# Editing a nanobody against a cupin domain-containing protein from Halobacteria

Target sequence: MNTDQDDTQMFDQGIIHVDSGESVTRHVHRYSGETFYGLEGEGEIVVDGEAVPCHADEHLVFIPPGVPHYPRNPDDADGTFRAMFVHSPAIINGDTYTVDEDGNLIDGEK

Starting nanobody, numbered sequentially like the target: QVQLQESGGGLVQAGGSLRLSCAASERTSGRYAMGWFRQGPGKEREFAAAISSNGDRTYYADSVKGRFTISRDNDKNTVYLQMNSLKPDDTAVYYCAASTYSYGNGNGLPYGFRYWGQGTQVTVSS

Here is the predicted structure of the unmutated complex.
């Protein structure tokens, strides 16, 4: 843990935008939980290797700290996948690192 | 899908300054957090700087803090890296990157950089 997070934000939030056939690299949050709510399309959050639906206006998905996950938009999907996200607490330095399918660090955040 | 093009690299003497630019093929303001990464000879690519999707927050690696400044110009759809007090150790290919995470005004540290430019070489001579 470093001092880059001087303001003690209880959470951060935003929107992800994932094009058809794209995904975010598999990663882990060391400290933060993350919630998604589907806004557009029929995307998924892959949580610990299992695809969890995150369809528009239909699904909420929670990922506890320490659990590998990534958003994806299946390659046969028409259109974009959008979802609201919330991290709690807000993402700080040292929180997020990327892992391979076996959980081994491949490109860690510093 | 956004396309990113870096420019402004070149040869510069130690102690000098250089400004890199990253032009995006579509609007990035309010949609993408933007970052600069670099890869020195024989090294892994490393984070250098990032700016939130709305420009309210900036982040720097310790090795460049106080010397580099990231900024964005919404009208030109361009992100800049102003590099001052350059050192030979700053020699690297510099990459512009965009994160699929479009943070609001309470931004945490950006991650999830999915879209990358081709890179621009910066060489700092002693």

All structures and binding effects described here are predicted by computation, and none has been measured experimentally.

## R31->D/Y103->V/G112->F

Predicted affinity decreases relative to the starting design, the initial running best. There, R31 in CDR1 rests against target H17, Y103 in CDR3 packs against target D12, F85 and H87, and G112 grazes target V24. The variant has no reliable pose, so its contacts are unknown. Charge reversal, a lost ring or added bulk could each be responsible.

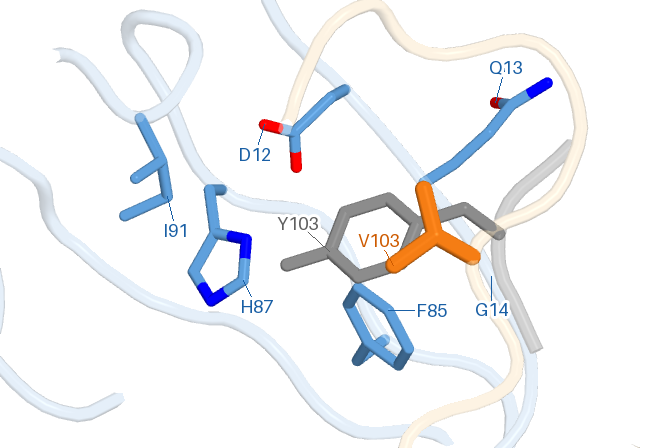
Y103->V near target D12, F85 and H87, with the old side chain gray, the new one orange and target residues blue. Here and below, any dashes link polar atoms that lie close in one sampled model; only those that persist from model to model count as bonds in the text.

## Y103->F/Y111->E

The modelled interface deteriorates sharply, leaving no dependable pose. Y111 in CDR3 normally packs against target H27, H29, H87, I91 and T96 and hydrogen bonds to H29 and H87. Glutamate replaces that broad ring with a charge, which looks more disruptive than removing the hydroxyl at 103, though the edits are not separated.

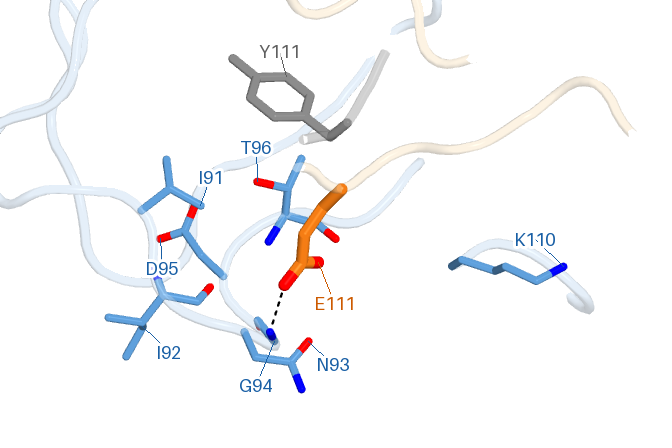
Y111->E with target I91, N93 and T96.

## G30->S/Y103->S/F113->K/R114->P

Predicted affinity decreases, and the binder cannot be placed with confidence. G30 and F113 have no consistent target contact, but R114 in CDR3 forms a salt bridge with target E22 and a hydrogen bond to the backbone of target S23. Serine removes the ring at 103, and proline may distort the loop.

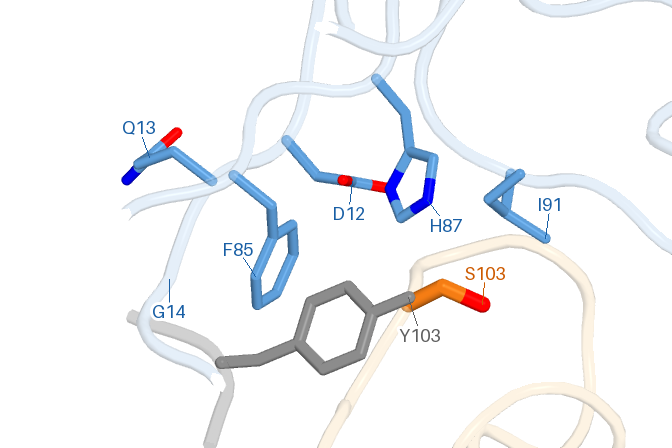
Y103->S, overlaid on the earlier pose, with target D12, F85 and H87.

## S102->L/Y103->S

The modelled interface deteriorates, again without a trustworthy pose. S102 in CDR3 hydrogen bonds to target I15, backbone to backbone. Leucine could in principle keep that bond, whereas serine at 103 is too small to reproduce the ring's packing against target F85 and H87.

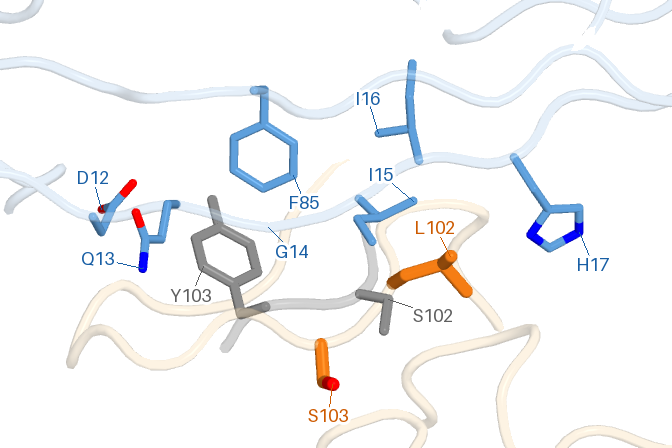
S102->L/Y103->S beside target I15, I16 and F85.

## Y101->F/G108->N

Predicted affinity decreases and the pose becomes uncertain. Y101 in CDR3 packs against the hydrophobic target residues I16, V24 and F85, which should also suit phenylalanine. G108 only skims target D12, A90 and I91. The hydroxyl or the glycine's flexibility may matter, but these contacts do not explain the result.

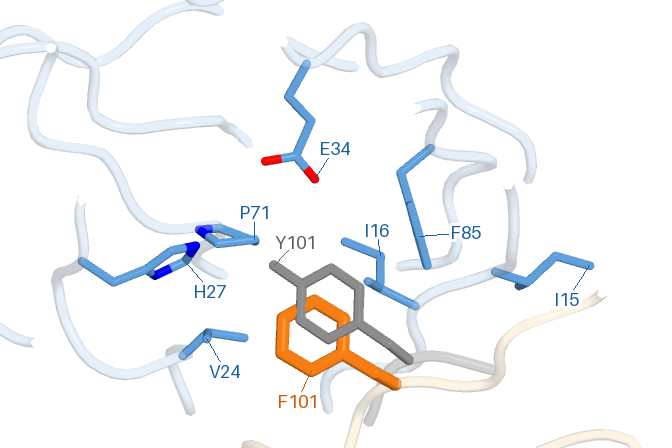
Y101->F among target I16, V24, E34 and F85.

## R31->Y/R57->T/N107->E

The modelled interface deteriorates, with no convincing placement. R31 lies on target H17 in the running best, while R57 in CDR2 and N107 in CDR3 just reach target Q9. Removing two positive charges and adding a negative one may be unfavorable beside this acidic target.

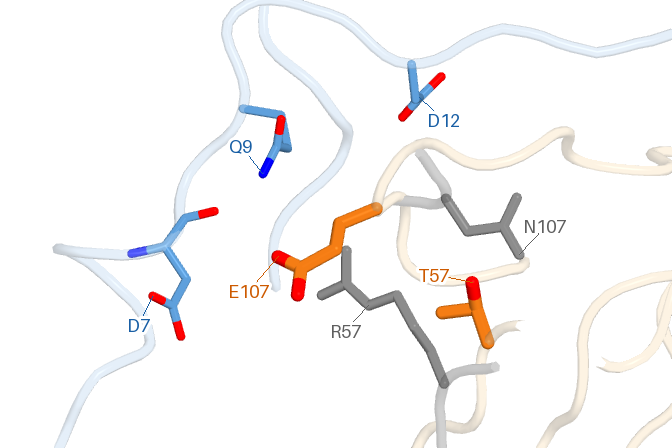
N107->E/R57->T near target D7, Q9 and D12.

## D56->G/S102->L/G104->S/L109->I

Predicted affinity decreases greatly, and no reliable pose emerges. D56 in CDR2 makes no lasting target contact. In CDR3, S102, G104 and L109 form backbone hydrogen bonds with target I15, Q13 and I91 respectively, and L109 also packs against I91. Replacing a glycine and adding branching near the backbone could disturb the loop shape these bonds require.

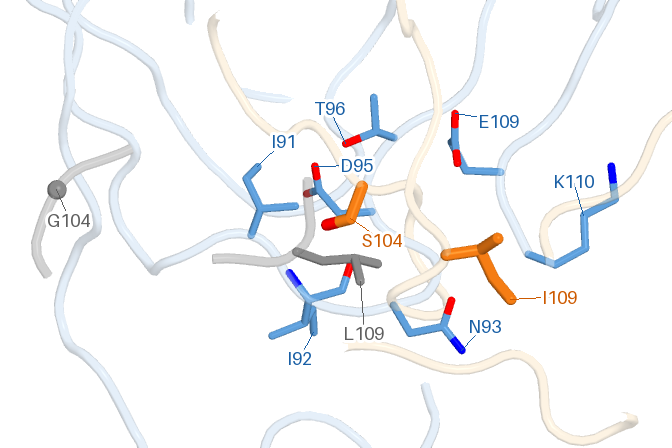
G104->S/L109->I, overlaid on the earlier pose, with target I91, I92 and N93.

## Y103->L/R114->W

The modelled interface deteriorates and the binder's position is unresolved. Leucine keeps 103 hydrophobic but offers no flat face to target F85 and H87. Tryptophan cannot form R114's salt bridge with target E22, though that loss need not be the cause.

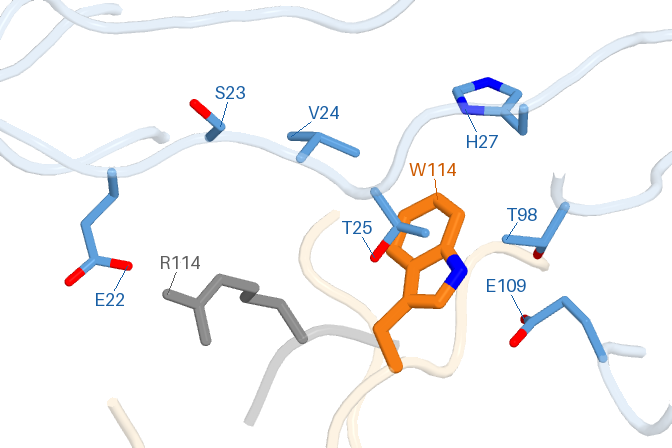
R114->W near target E22, S23 and V24.

## G106->R/Y111->N

Predicted affinity decreases, without a pose firm enough to read. G106 in CDR3 only brushes target Q9, D12 and Q13. Asparagine can hydrogen bond, but probably cannot span target H27, H29, H87 and T96 as Y111 does. Arginine at 106 may also contribute.

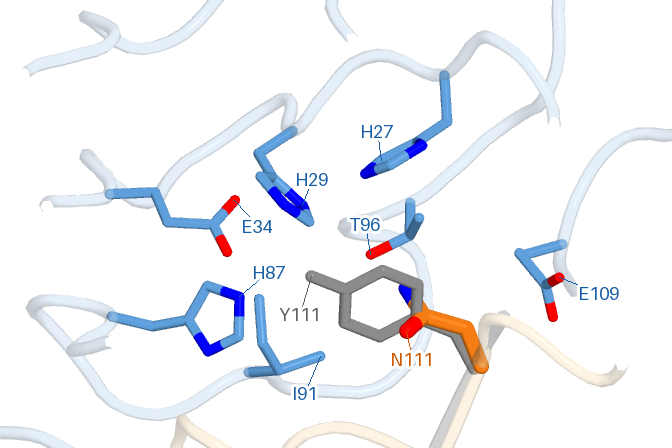
Y111->N, overlaid on the earlier pose, with target H27, H29, H87 and T96.

## N107->Y/Y115->S

The modelled interface deteriorates, and the pose is again doubtful. These CDR3 residues are peripheral: N107 grazes target Q9, and Y115 grazes target D19. Such faint contacts offer no clear explanation.

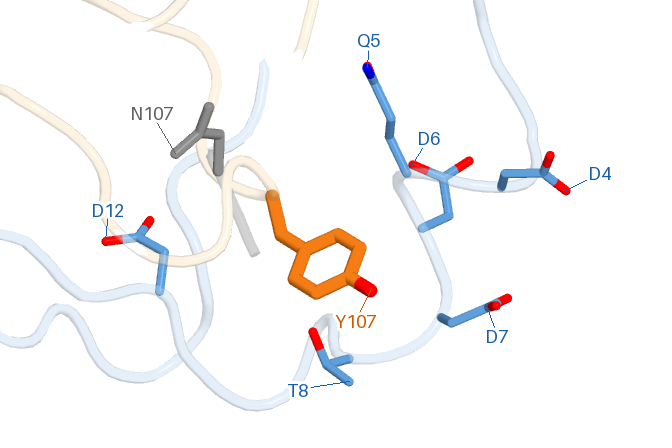
N107->Y near target D6, D7 and D12.

## L109->F/R114->Y

Predicted affinity is essentially unchanged, so the starting design remains the running best. F109 keeps the backbone bond to target I91 and extends its packing to target I92 and N93. Y114 trades the salt bridge and backbone contact for packing on target V24 and T25, while binder Q1 gains a hydrogen bond to target E22. Gains and losses may cancel, but the salt bridge appears dispensable.

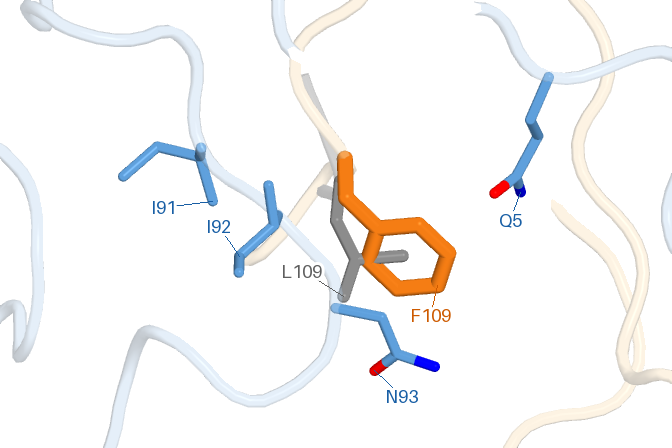
L109->F against target I91, I92 and N93.

## T100->S/N105->D/L109->W/R114->N

Predicted affinity increases, making this variant the running best. W109 retains the backbone bond to target I91 and, like phenylalanine, covers I91, I92 and N93. S100 preserves threonine's backbone bond to target H17. N114 gives up the salt bridge but still bonds to the backbone of target S23, and D105 loses a faint contact with target Q13.

Elsewhere, binder Q1 loses its bond to target D19, and Y111 leaves target I91. The larger ring at 109 plausibly helps, but no variant isolates it.

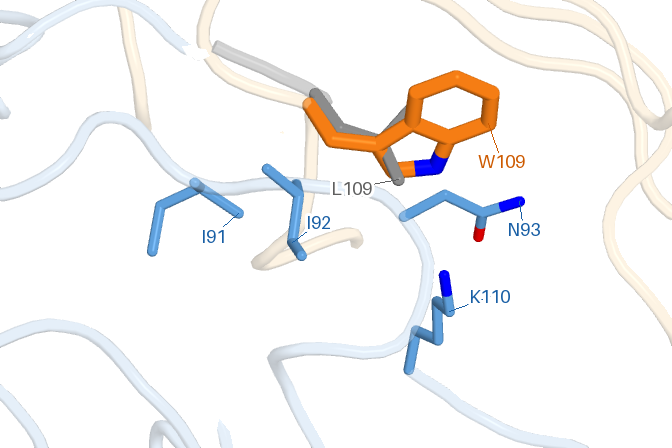
L109->W against target I91, I92 and N93.

## Y101->M/Y103->N/W109->P

The modelled interface deteriorates relative to the new running best. M101 still packs against target I16 and F85 but loses V24, and N103 holds none of tyrosine's contacts. P109 touches only target I91 and loses the backbone bond, consistent with proline having no amide hydrogen to donate. Each edit removes an aromatic ring, and each position loses contact.

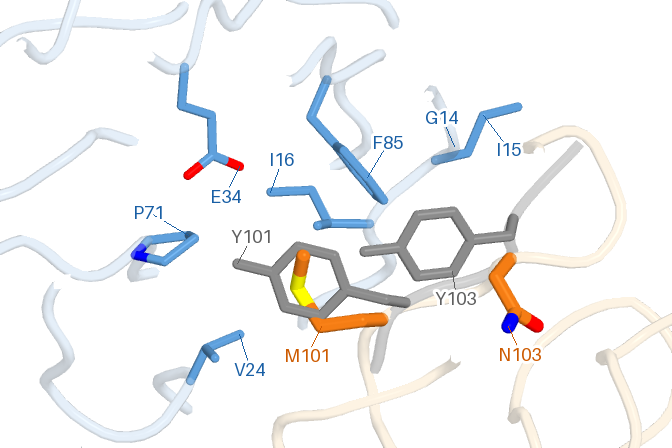
Y101->M/Y103->N with target I16, V24 and F85.

## R31->K/Y101->D/G108->R/Y115->S

Predicted affinity decreases steeply, with no credible pose. In the running best, R31 packs on target H17 and forms a salt bridge with target D19, Y115 lies against target E22, and G108 makes only glancing contacts. Aspartate at 101 is a likely culprit, since it would put a charge among target I16, V24 and F85, but the other edits may share the cost.

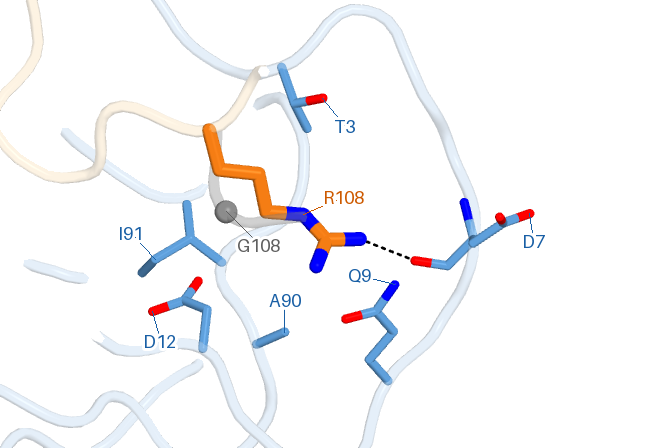
G108->R near target D12, A90 and I91.

## D56->G/Y103->F

The modelled interface improves, and both edits join the running best. Position 56 has no steady target contact before or after. F103 keeps target F85 but loses D12 and H87 in this model, while Y111 regains target I91.

These contacts do not readily explain the gain, but they suggest that 103 can do without its hydroxyl. Both edits appeared earlier in variants with large predicted losses, which points suspicion toward their companions there, including Y111->E.

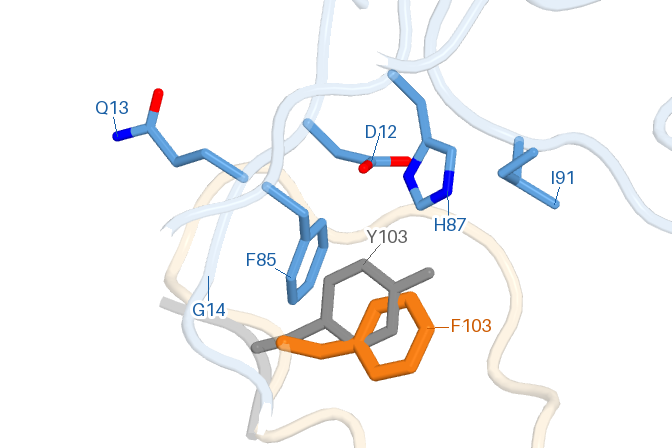
Y103->F beside target D12, F85 and H87.

## A33->M/S102->D/Y115->N

Predicted affinity increases again, and this becomes the running best. Position 33 in CDR1 makes no steady target contact as either residue. D102 keeps the backbone-to-backbone bond with target I15 but loses serine's additional bond, and N115 only grazes target E22.

The gains occur at unedited positions: binder Y32 packs on target H17 and hydrogen bonds to target D19, and Y101 reaches target E34. G104 loses its bond to target Q13. The loops may have settled differently, though no single edit can be credited.

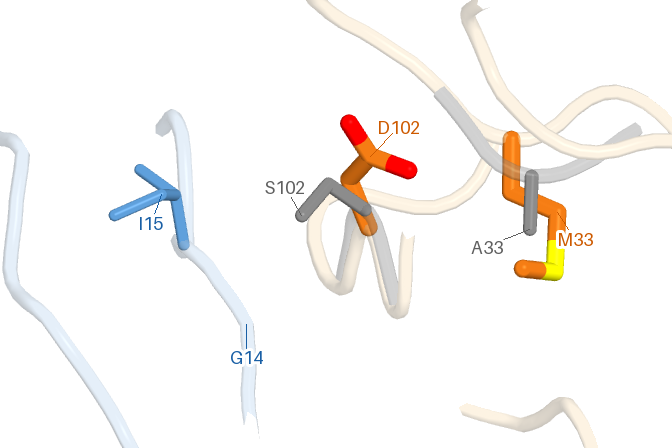
S102->D/A33->M with target G14 and I15.

## Y101->I/G112->H

The modelled interface deteriorates severely, leaving no reliable pose. In the running best, Y101 packs against target I16, V24, E34, F36, P71, F85 and H87 and hydrogen bonds to E34. Isoleucine lacks both the reach and the hydroxyl. Histidine may also crowd the spot where G112 grazes target V24.

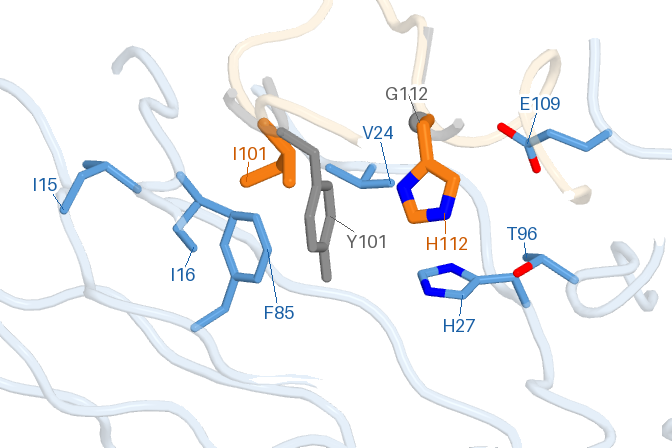
Y101->I/G112->H, overlaid on the earlier pose, with target I16, V24, H27 and F85.

## The overall best design

The best design carries A33->M/D56->G/T100->S/S102->D/Y103->F/N105->D/L109->W/R114->N/Y115->N. Its predicted affinity is much higher than the starting design's, although confidence in the modelled interface is only moderate.

Final sequence: QVQLQESGGGLVQAGGSLRLSCAASERTSGRYMMGWFRQGPGKEREFAAAISSNGGRTYYADSVKGRFTISRDNDKNTVYLQMNSLKPDDTAVYYCAASSYDFGDGNGWPYGFNNWGQGTQVTVSS

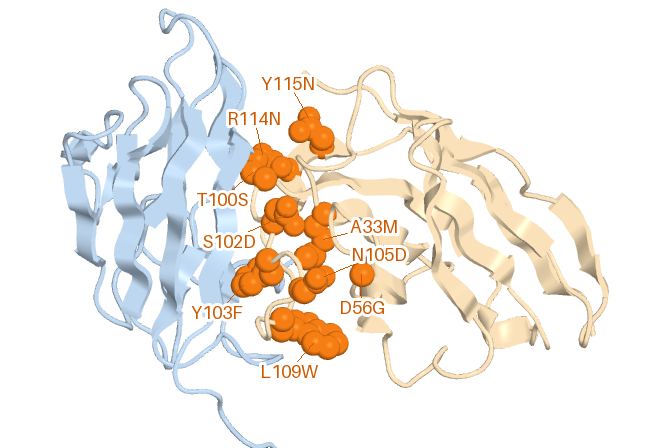
The whole final complex, with the target pale blue, the binder pale orange and side chains that differ from the start as orange spheres.

## What this target wants from a binder

The predictions favor a CDR3 rich in aromatic side chains. Tyrosine at 101 covers the hydrophobic patch around target I16, V24 and F85 and bonds to E34. Tyrosine at 111 packs among target H27, H29, H87, I91 and T96 and bonds to H29 and H87. Position 103 suits phenylalanine or tyrosine, with F103 contacting target D12, F85 and H87 in the final model. At 109, a large ring covers target I91, I92 and N93, and W109 also hydrogen bonds to N93.

The predictions also favor keeping the backbone bonds from binder 100, 102 and 109 to target H17, I15 and I91. Small polar side chains serve at 100 and 102. Binder R31 and Y32 add packing on target H17, while asparagine at 114 reaches the backbone of target S23 without needing a salt bridge.

The models disfavor replacing Y101 or Y111, removing the ring at 103, putting proline at 109, and enlarging the CDR3 glycines. Every variant combines edits, so these are patterns across variants rather than isolated effects.